The binder covers a mixed surface on a HicB family antitoxin (type II toxin-antitoxin system) from a Chloroflexota bacterium: exposed strands, a largely nonpolar helix face and an acidic loop.

Target sequence: MKRSLDDYLSLRYEFHVIPDPDGLPAYVVLFPDLPGCLTQVERLDEVIPMAEDVRRLWLETAYEQGLEIPLPGSQAAAQLAST

Starting nanobody: EVQLVESGGGLVQAGGSLGLSCSASGLTLGNQLTGWYRQAPGKQREFVARIDFFGITNYADTVKGRFTISRDNAKNTVYLQMNSLKPEDTAVYYCSSYDSSLERYWGQGTLVTVSS

Backbone model:
């Protein structure tokens, strides 16, 4: 089934919040189903706004470039196994 | 093998400018979250600037308006342009990046000394 950009923007992609792996006062925010969709924030209250921003930007960019966009749940198991 | 190599550090007078480079091998920086950090003697390493997959930049409050992070994908290199330098900017500057498996890498660091 062919999806529009608005259809993708409406999908619920999980994201993970991981503390900085070296103990710095920061959090890594990532979307396991969207390759390369990650960022880092210094304050916990930046997590939600930044997660929404990077998700939207990732989907818009991939859609505009005609790339295949993974569906929610497609990569979560692989991401958990890497820890 | 992933390697990050910083260069461009040195001695500079307060108010001056200096450009740092971080070159990567074994990792494509244009696909990753890359950042600059710094560590002054006796202090914890601190965030300075980052650039993400999309080219979106963020800065520590202490450097906003003075430092600019950028990326040249053709050279697989990330830069930190530092302007209006102050003695409190003296530190070893490190670049860091994550790979697609969320493994974090650090460079060896480059010393920046800002004299009054």

Numbering runs sequentially along each chain, with no antibody scheme. Every structure and change in binding described here is computed rather than measured.

At the start, the binder's Leu33 and Arg50 meet the target's Leu38 to Glu42 stretch, Phe54 and Ile56 in CDR2 lie on the helix, and Arg104 in CDR3 reaches the acidic loop. Each candidate modifies the best design so far, the incumbent. Replaced residues are the binder's, and the residues they touch are the target's.

The first candidate has threonine in place of Asp52, a CDR2 residue that only grazes Leu38 and Val54. Predicted binding is stronger, and this becomes the incumbent. Thr52 rests against Thr39, while the binder's Tyr37 loses its hydrogen bond to Gln40. A neutral side chain probably suits these nonpolar surroundings better than a carboxylate.

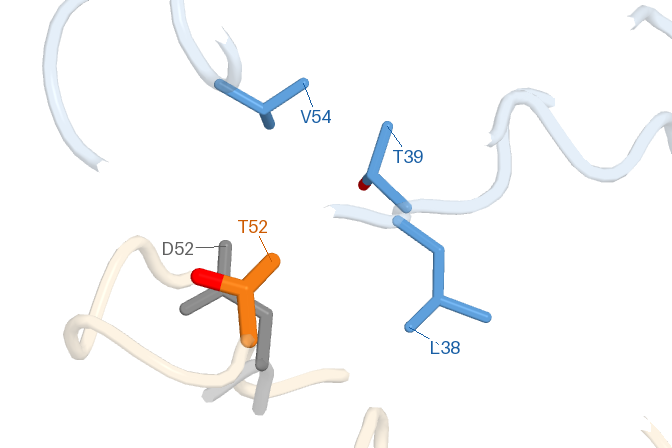
Threonine (orange) in place of Asp52 (gray), with target Leu38, Thr39 and Val54 (blue). The close-ups each come from a single predicted structure, whose polar contacts are dashed; the text goes by what most predictions agree on, which may be fewer bonds.

Next come tryptophan in place of Phe54, valine in place of Tyr98 and glutamine in place of Leu102. Phe54 lies on Leu57, Trp58 and Thr61; in CDR3, Tyr98 touches Pro21 and Val28 and hydrogen-bonds to Gln40, while Leu102 meets Leu30. Predicted binding is far weaker, and the incumbent stays. No reliable pose emerges, so contacts cannot show which replacement is responsible.

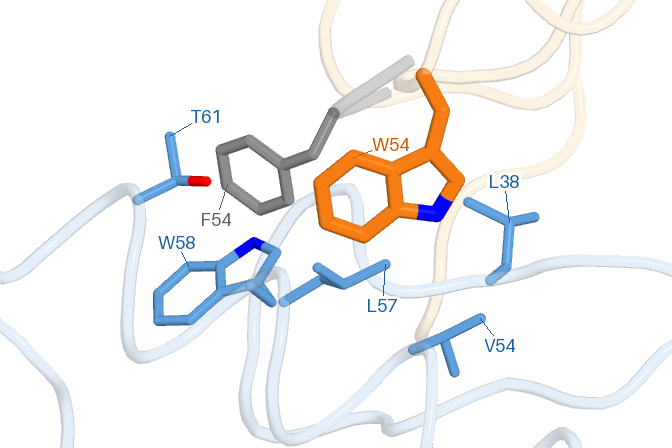
Tryptophan in place of Phe54, with target Leu57, Trp58 and Thr61.

Another candidate puts leucine in place of both Ile56, which touches Asp53, Val54 and Leu57, and Tyr98, which spans Pro21, Val28 and Gln40. Predicted binding is much stronger, and both carry forward. Leu56 keeps the same partners, and Leu98 settles against Val28, Leu38 and Gln40. Elsewhere in the binder, Tyr37 regains its bond to Gln40, Asn58 reaches Met50 and Leu102 reaches Ile18. Leucine may fit the strands better than a bulky ring, though neither replacement is tested alone.

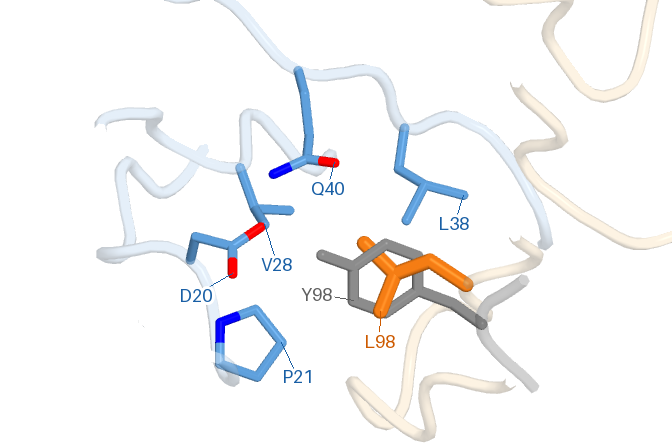
Leucine in place of Tyr98, with target Pro21, Val28, Leu38 and Gln40.

Valine in place of Phe54, which now touches Leu57, Trp58, Thr61 and Ala62, is paired with glutamate in place of Ser101, a CDR3 residue with no stable partner. The pair weakens predicted binding and is dropped. Val54 falls short of Ala62, the binder's Leu56 loses Leu57, and Glu101 finds no partner. Thinner coverage of the helix is a plausible cause.

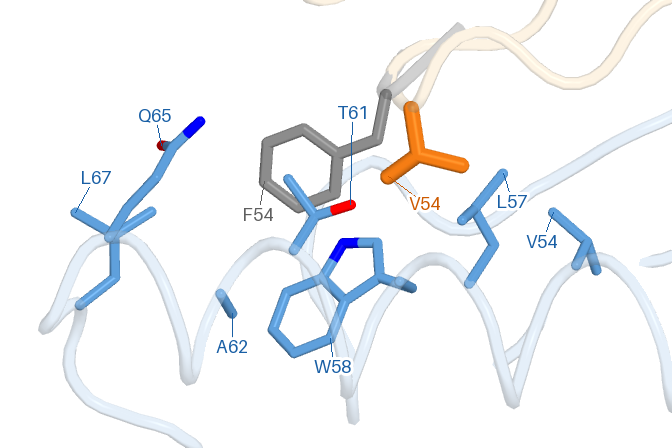
Valine in place of Phe54, with target Leu57, Trp58, Thr61 and Ala62.

Valine in place of the helix-facing Phe54 returns with serine in place of Asp99 and glutamine in place of Ser100. Both old CDR3 residues brush Leu38, and Ser100 also brushes Leu30. Predicted binding is weaker, leaving the incumbent unchanged. Gln100 hydrogen-bonds to the backbone of Phe31, Leu34 and Gly36 and touches Ala77, while Ser99 stays marginal. Val54 retains only Leu57 and Trp58, a loss that may outweigh the new bonds.

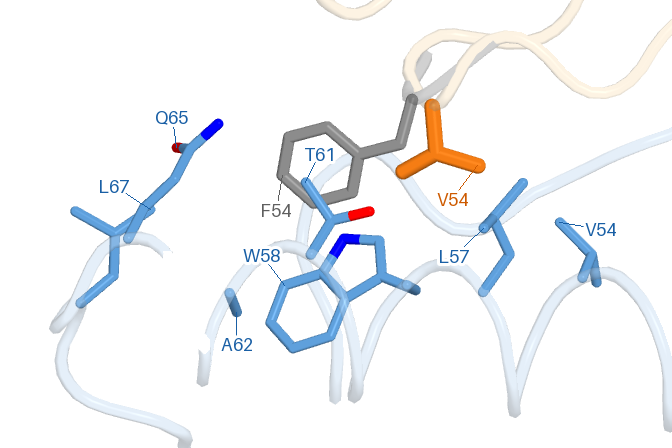
Valine in place of Phe54, beside target Leu57, Trp58, Thr61 and Ala62.

Valine in place of Phe54 is then tried alone, removing the ring that spans Leu57, Trp58, Thr61 and Ala62. Again predicted binding weakens, and phenylalanine stays. Valine misses Thr61 and Ala62, and the binder's Leu98 loses Leu38. This replacement could therefore account for both preceding setbacks.

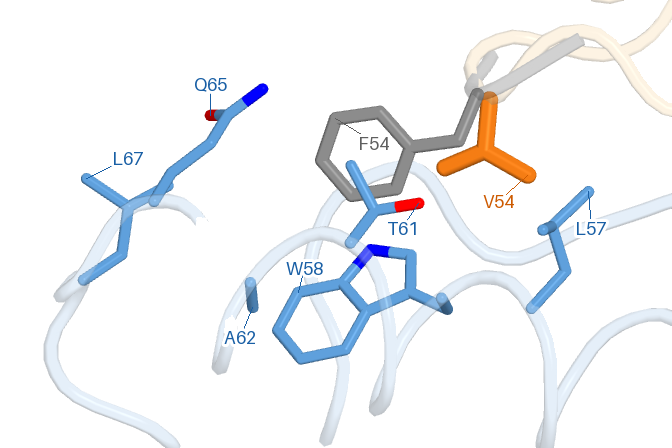
Valine in place of Phe54, near target Leu57, Trp58, Thr61 and Ala62.

Serine in place of Asp99, which skims Leu38, is also tried alone. Predicted binding is essentially unchanged, so the incumbent stands. Serine skims the same residue, suggesting that the charge here matters little.

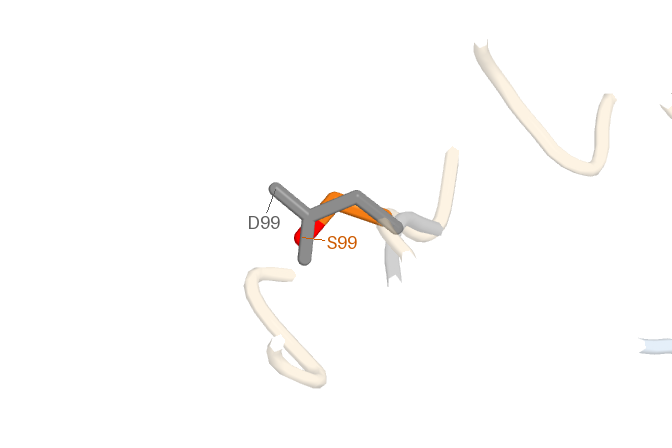
Serine in place of Asp99, with no target residue close enough to draw.

The next candidate combines arginine in place of Gln32, serine in place of Phe53 and glutamine in place of Ser100. Gln32 in CDR1 has no lasting contact, Phe53 in CDR2 leans on Gly36, and Ser100 grazes Leu30 and Leu38. Predicted binding strengthens, and the new incumbent keeps all three. Ser53 and Gln100 each hydrogen-bond to the backbone of Gly36, while Arg32 stays unengaged. Exposed loop backbone plausibly welcomes polar partners, but the gain belongs to the set.

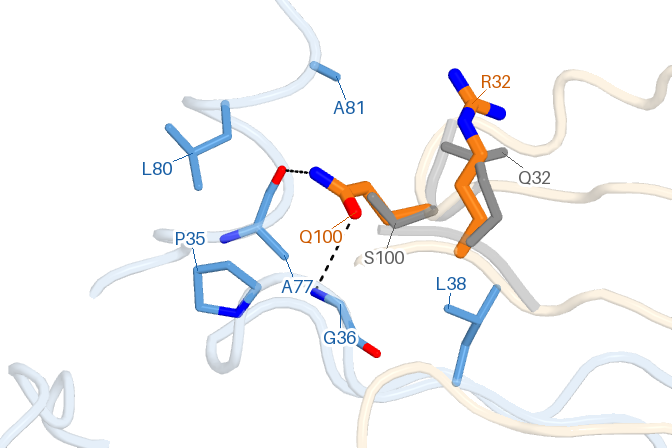
Glutamine in place of Ser100 and arginine in place of Gln32, with target Pro35, Gly36, Leu38 and Ala77.

Glycine in place of Ser53 removes the side chain of a residue bonded to the backbone of Gly36. Predicted binding holds about level, and serine is retained. Glycine makes no persistent contact, so that hydrogen bond appears dispensable.

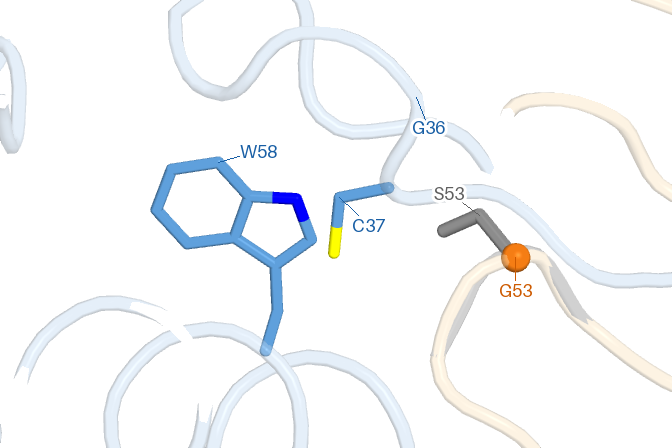
Glycine in place of Ser53, with target Gly36, Cys37 and Trp58.

Tyrosine then goes in place of both Leu33 and Arg104. Leu33 in CDR1 covers Leu38, Thr39 and Gln40; Arg104 forms salt bridges with Asp20 and Asp22 and hydrogen-bonds to Gln40. The candidate is predicted to bind far more weakly and is discarded. Tyr33 keeps Leu38 and Thr39 and bonds to Gln40, but Tyr104 merely touches Pro21, and the binder's Arg50 and Leu98 stop packing against Gln40. Lost charge pairing and crowding at the strand may both contribute.

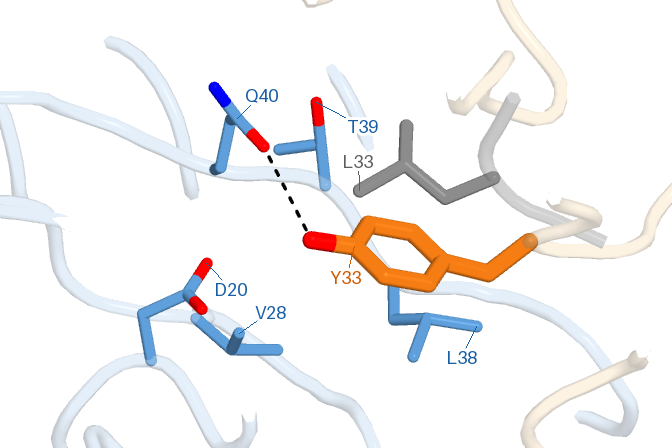
Tyrosine in place of Leu33, with target Leu38, Thr39 and Gln40.

Glutamate in place of the unengaged Ser101 is now tested by itself. There is no appreciable change in predicted binding, and the incumbent remains. Glu101 also lacks a stable partner, consistent with a position outside the main interface.

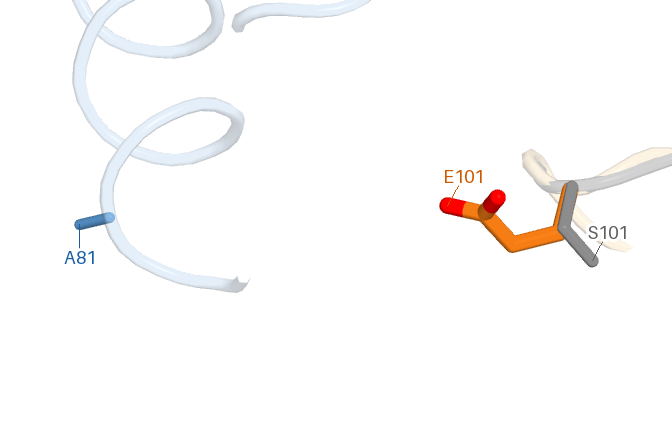
Glutamate in place of Ser101, with target Ala81.

A further candidate has glycine in place of both Leu33 and Arg50, and isoleucine in place of Leu102. Leu33 covers Leu38 to Gln40, and Leu102 touches Ile18 and Val28. Arg50 in CDR2 lies along Gln40, bonds to its backbone and forms a salt bridge with Glu42. Predicted binding is much weaker, and none is kept. Gly33 hardly reaches Leu38, Gly50 contacts nothing consistently, and Ile102 trades Val28 for Pro21. Stripping side chains from the central strand probably costs more than new framework contacts around Gly23 to Pro25 return.

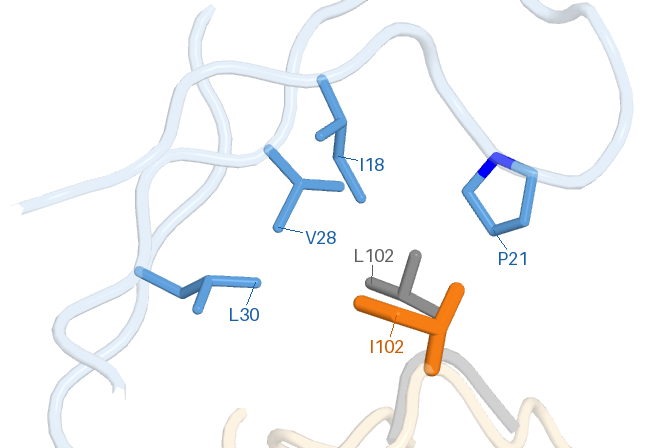
Isoleucine in place of Leu102, with target Ile18, Pro21, Val28 and Leu30.

Valine in place of Phe54 and serine in place of Asp99 are revisited on the present incumbent, where Phe54 touches Leu57, Trp58 and Thr61 and Asp99 grazes Leu38. Predicted binding stays about the same, and neither is adopted. Both new residues keep those partners. Phenylalanine no longer reaches Ala62 in this background, which may explain why shrinking it now costs so little.

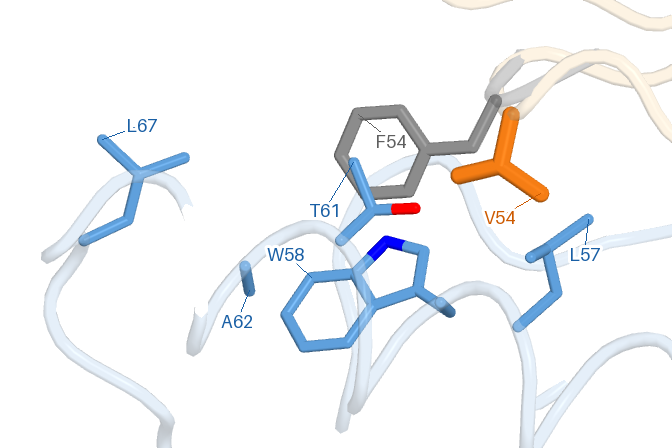
Valine in place of Phe54, with target Leu57, Trp58, Thr61 and Ala62.

Tryptophan in place of Ser101 brings a large ring to a position without steady contacts. It makes little difference to predicted binding and is not carried forward. Trp101 reaches Ala81, apparently too peripheral a contact to matter.

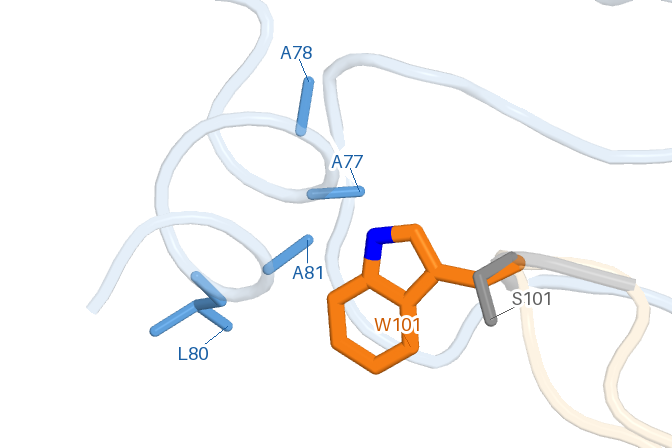
Tryptophan in place of Ser101, with target Ala77, Ala78, Leu80 and Ala81.

Valine in place of Leu98 comes with tyrosine in place of Leu102. Leu98 sits on Val28, Leu38 and Gln40, and Leu102 on Ile18 and Val28. Predicted binding becomes far weaker, so both leucines stay. Val98 only brushes Leu38, and Tyr102 touches Ile18 and Leu30. Neither covers Val28, suggesting that this patch depends on side-chain length and shape.

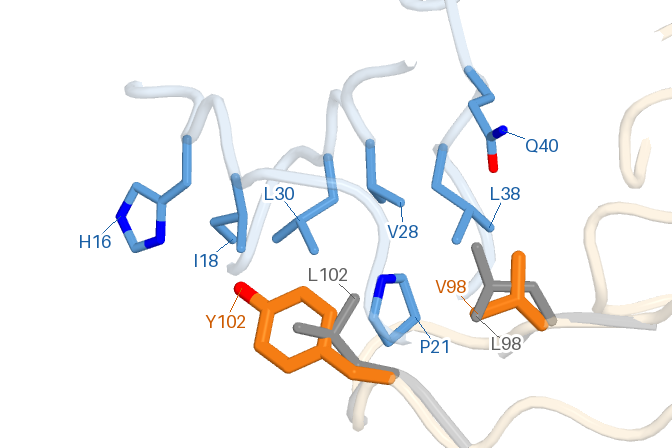
Tyrosine in place of Leu102 and valine in place of Leu98, with target Ile18, Val28, Leu30 and Leu38.

Glycine goes in place of Arg104, the partner of Asp20, Asp22 and Gln40. Predicted binding is weaker, and arginine is kept. Gly104 holds none of these contacts, and the binder's Leu98 slips off Gln40. This single replacement supports the value of a long, positive side chain at the acidic loop.

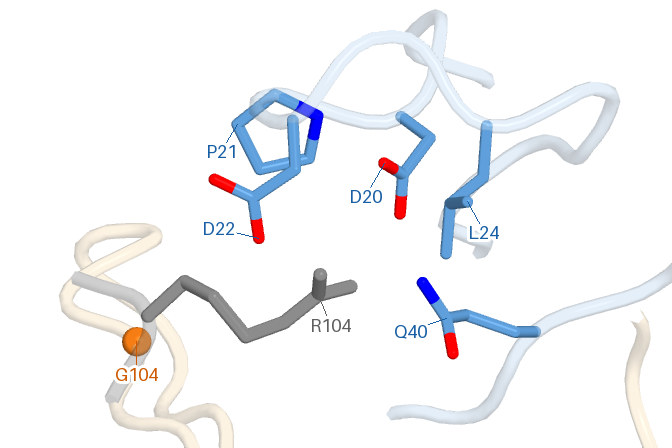
Glycine in place of Arg104, with target Asp20, Asp22 and Gln40.

The best design overall carries Arg32, Thr52, Ser53, Leu56, Leu98 and Gln100. It has a confidently modelled interface and far stronger predicted binding than the start.

Final nanobody: EVQLVESGGGLVQAGGSLGLSCSASGLTLGNRLTGWYRQAPGKQREFVARITSFGLTNYADTVKGRFTISRDNAKNTVYLQMNSLKPEDTAVYYCSSLDQSLERYWGQGTLVTVSS

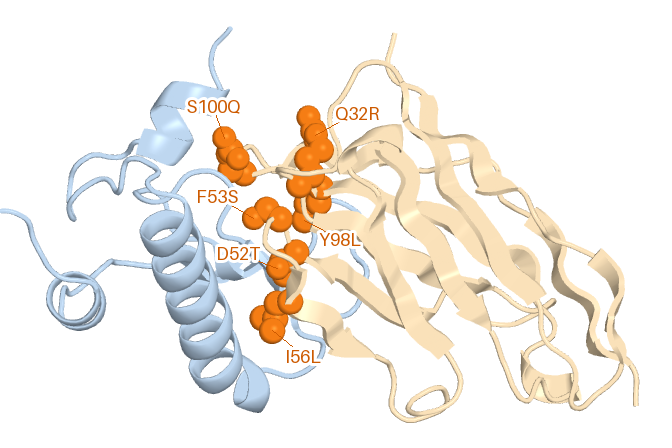
The final complex, with the target pale blue, the binder pale orange and side chains that differ from the start as orange spheres.

The predictions favor leucines at binder positions 33, 98 and 102 over the target's strands, though the evidence comes from combined replacements. They favor arginines at 104, facing target Asp20 and Asp22, and probably at 50, facing Glu42. Toward the helix they favor neutral threonine at 52, leucine at 56 and phenylalanine at 54, where valine is at best equal. Glutamine at 100 offers a partner for the target's Gly36 backbone, while binder positions 53, 99 and 101 tolerate the changes tested. The main things to avoid are losing the arginines, shortening the side chains that cover the strands, and swapping those leucines for bulky rings.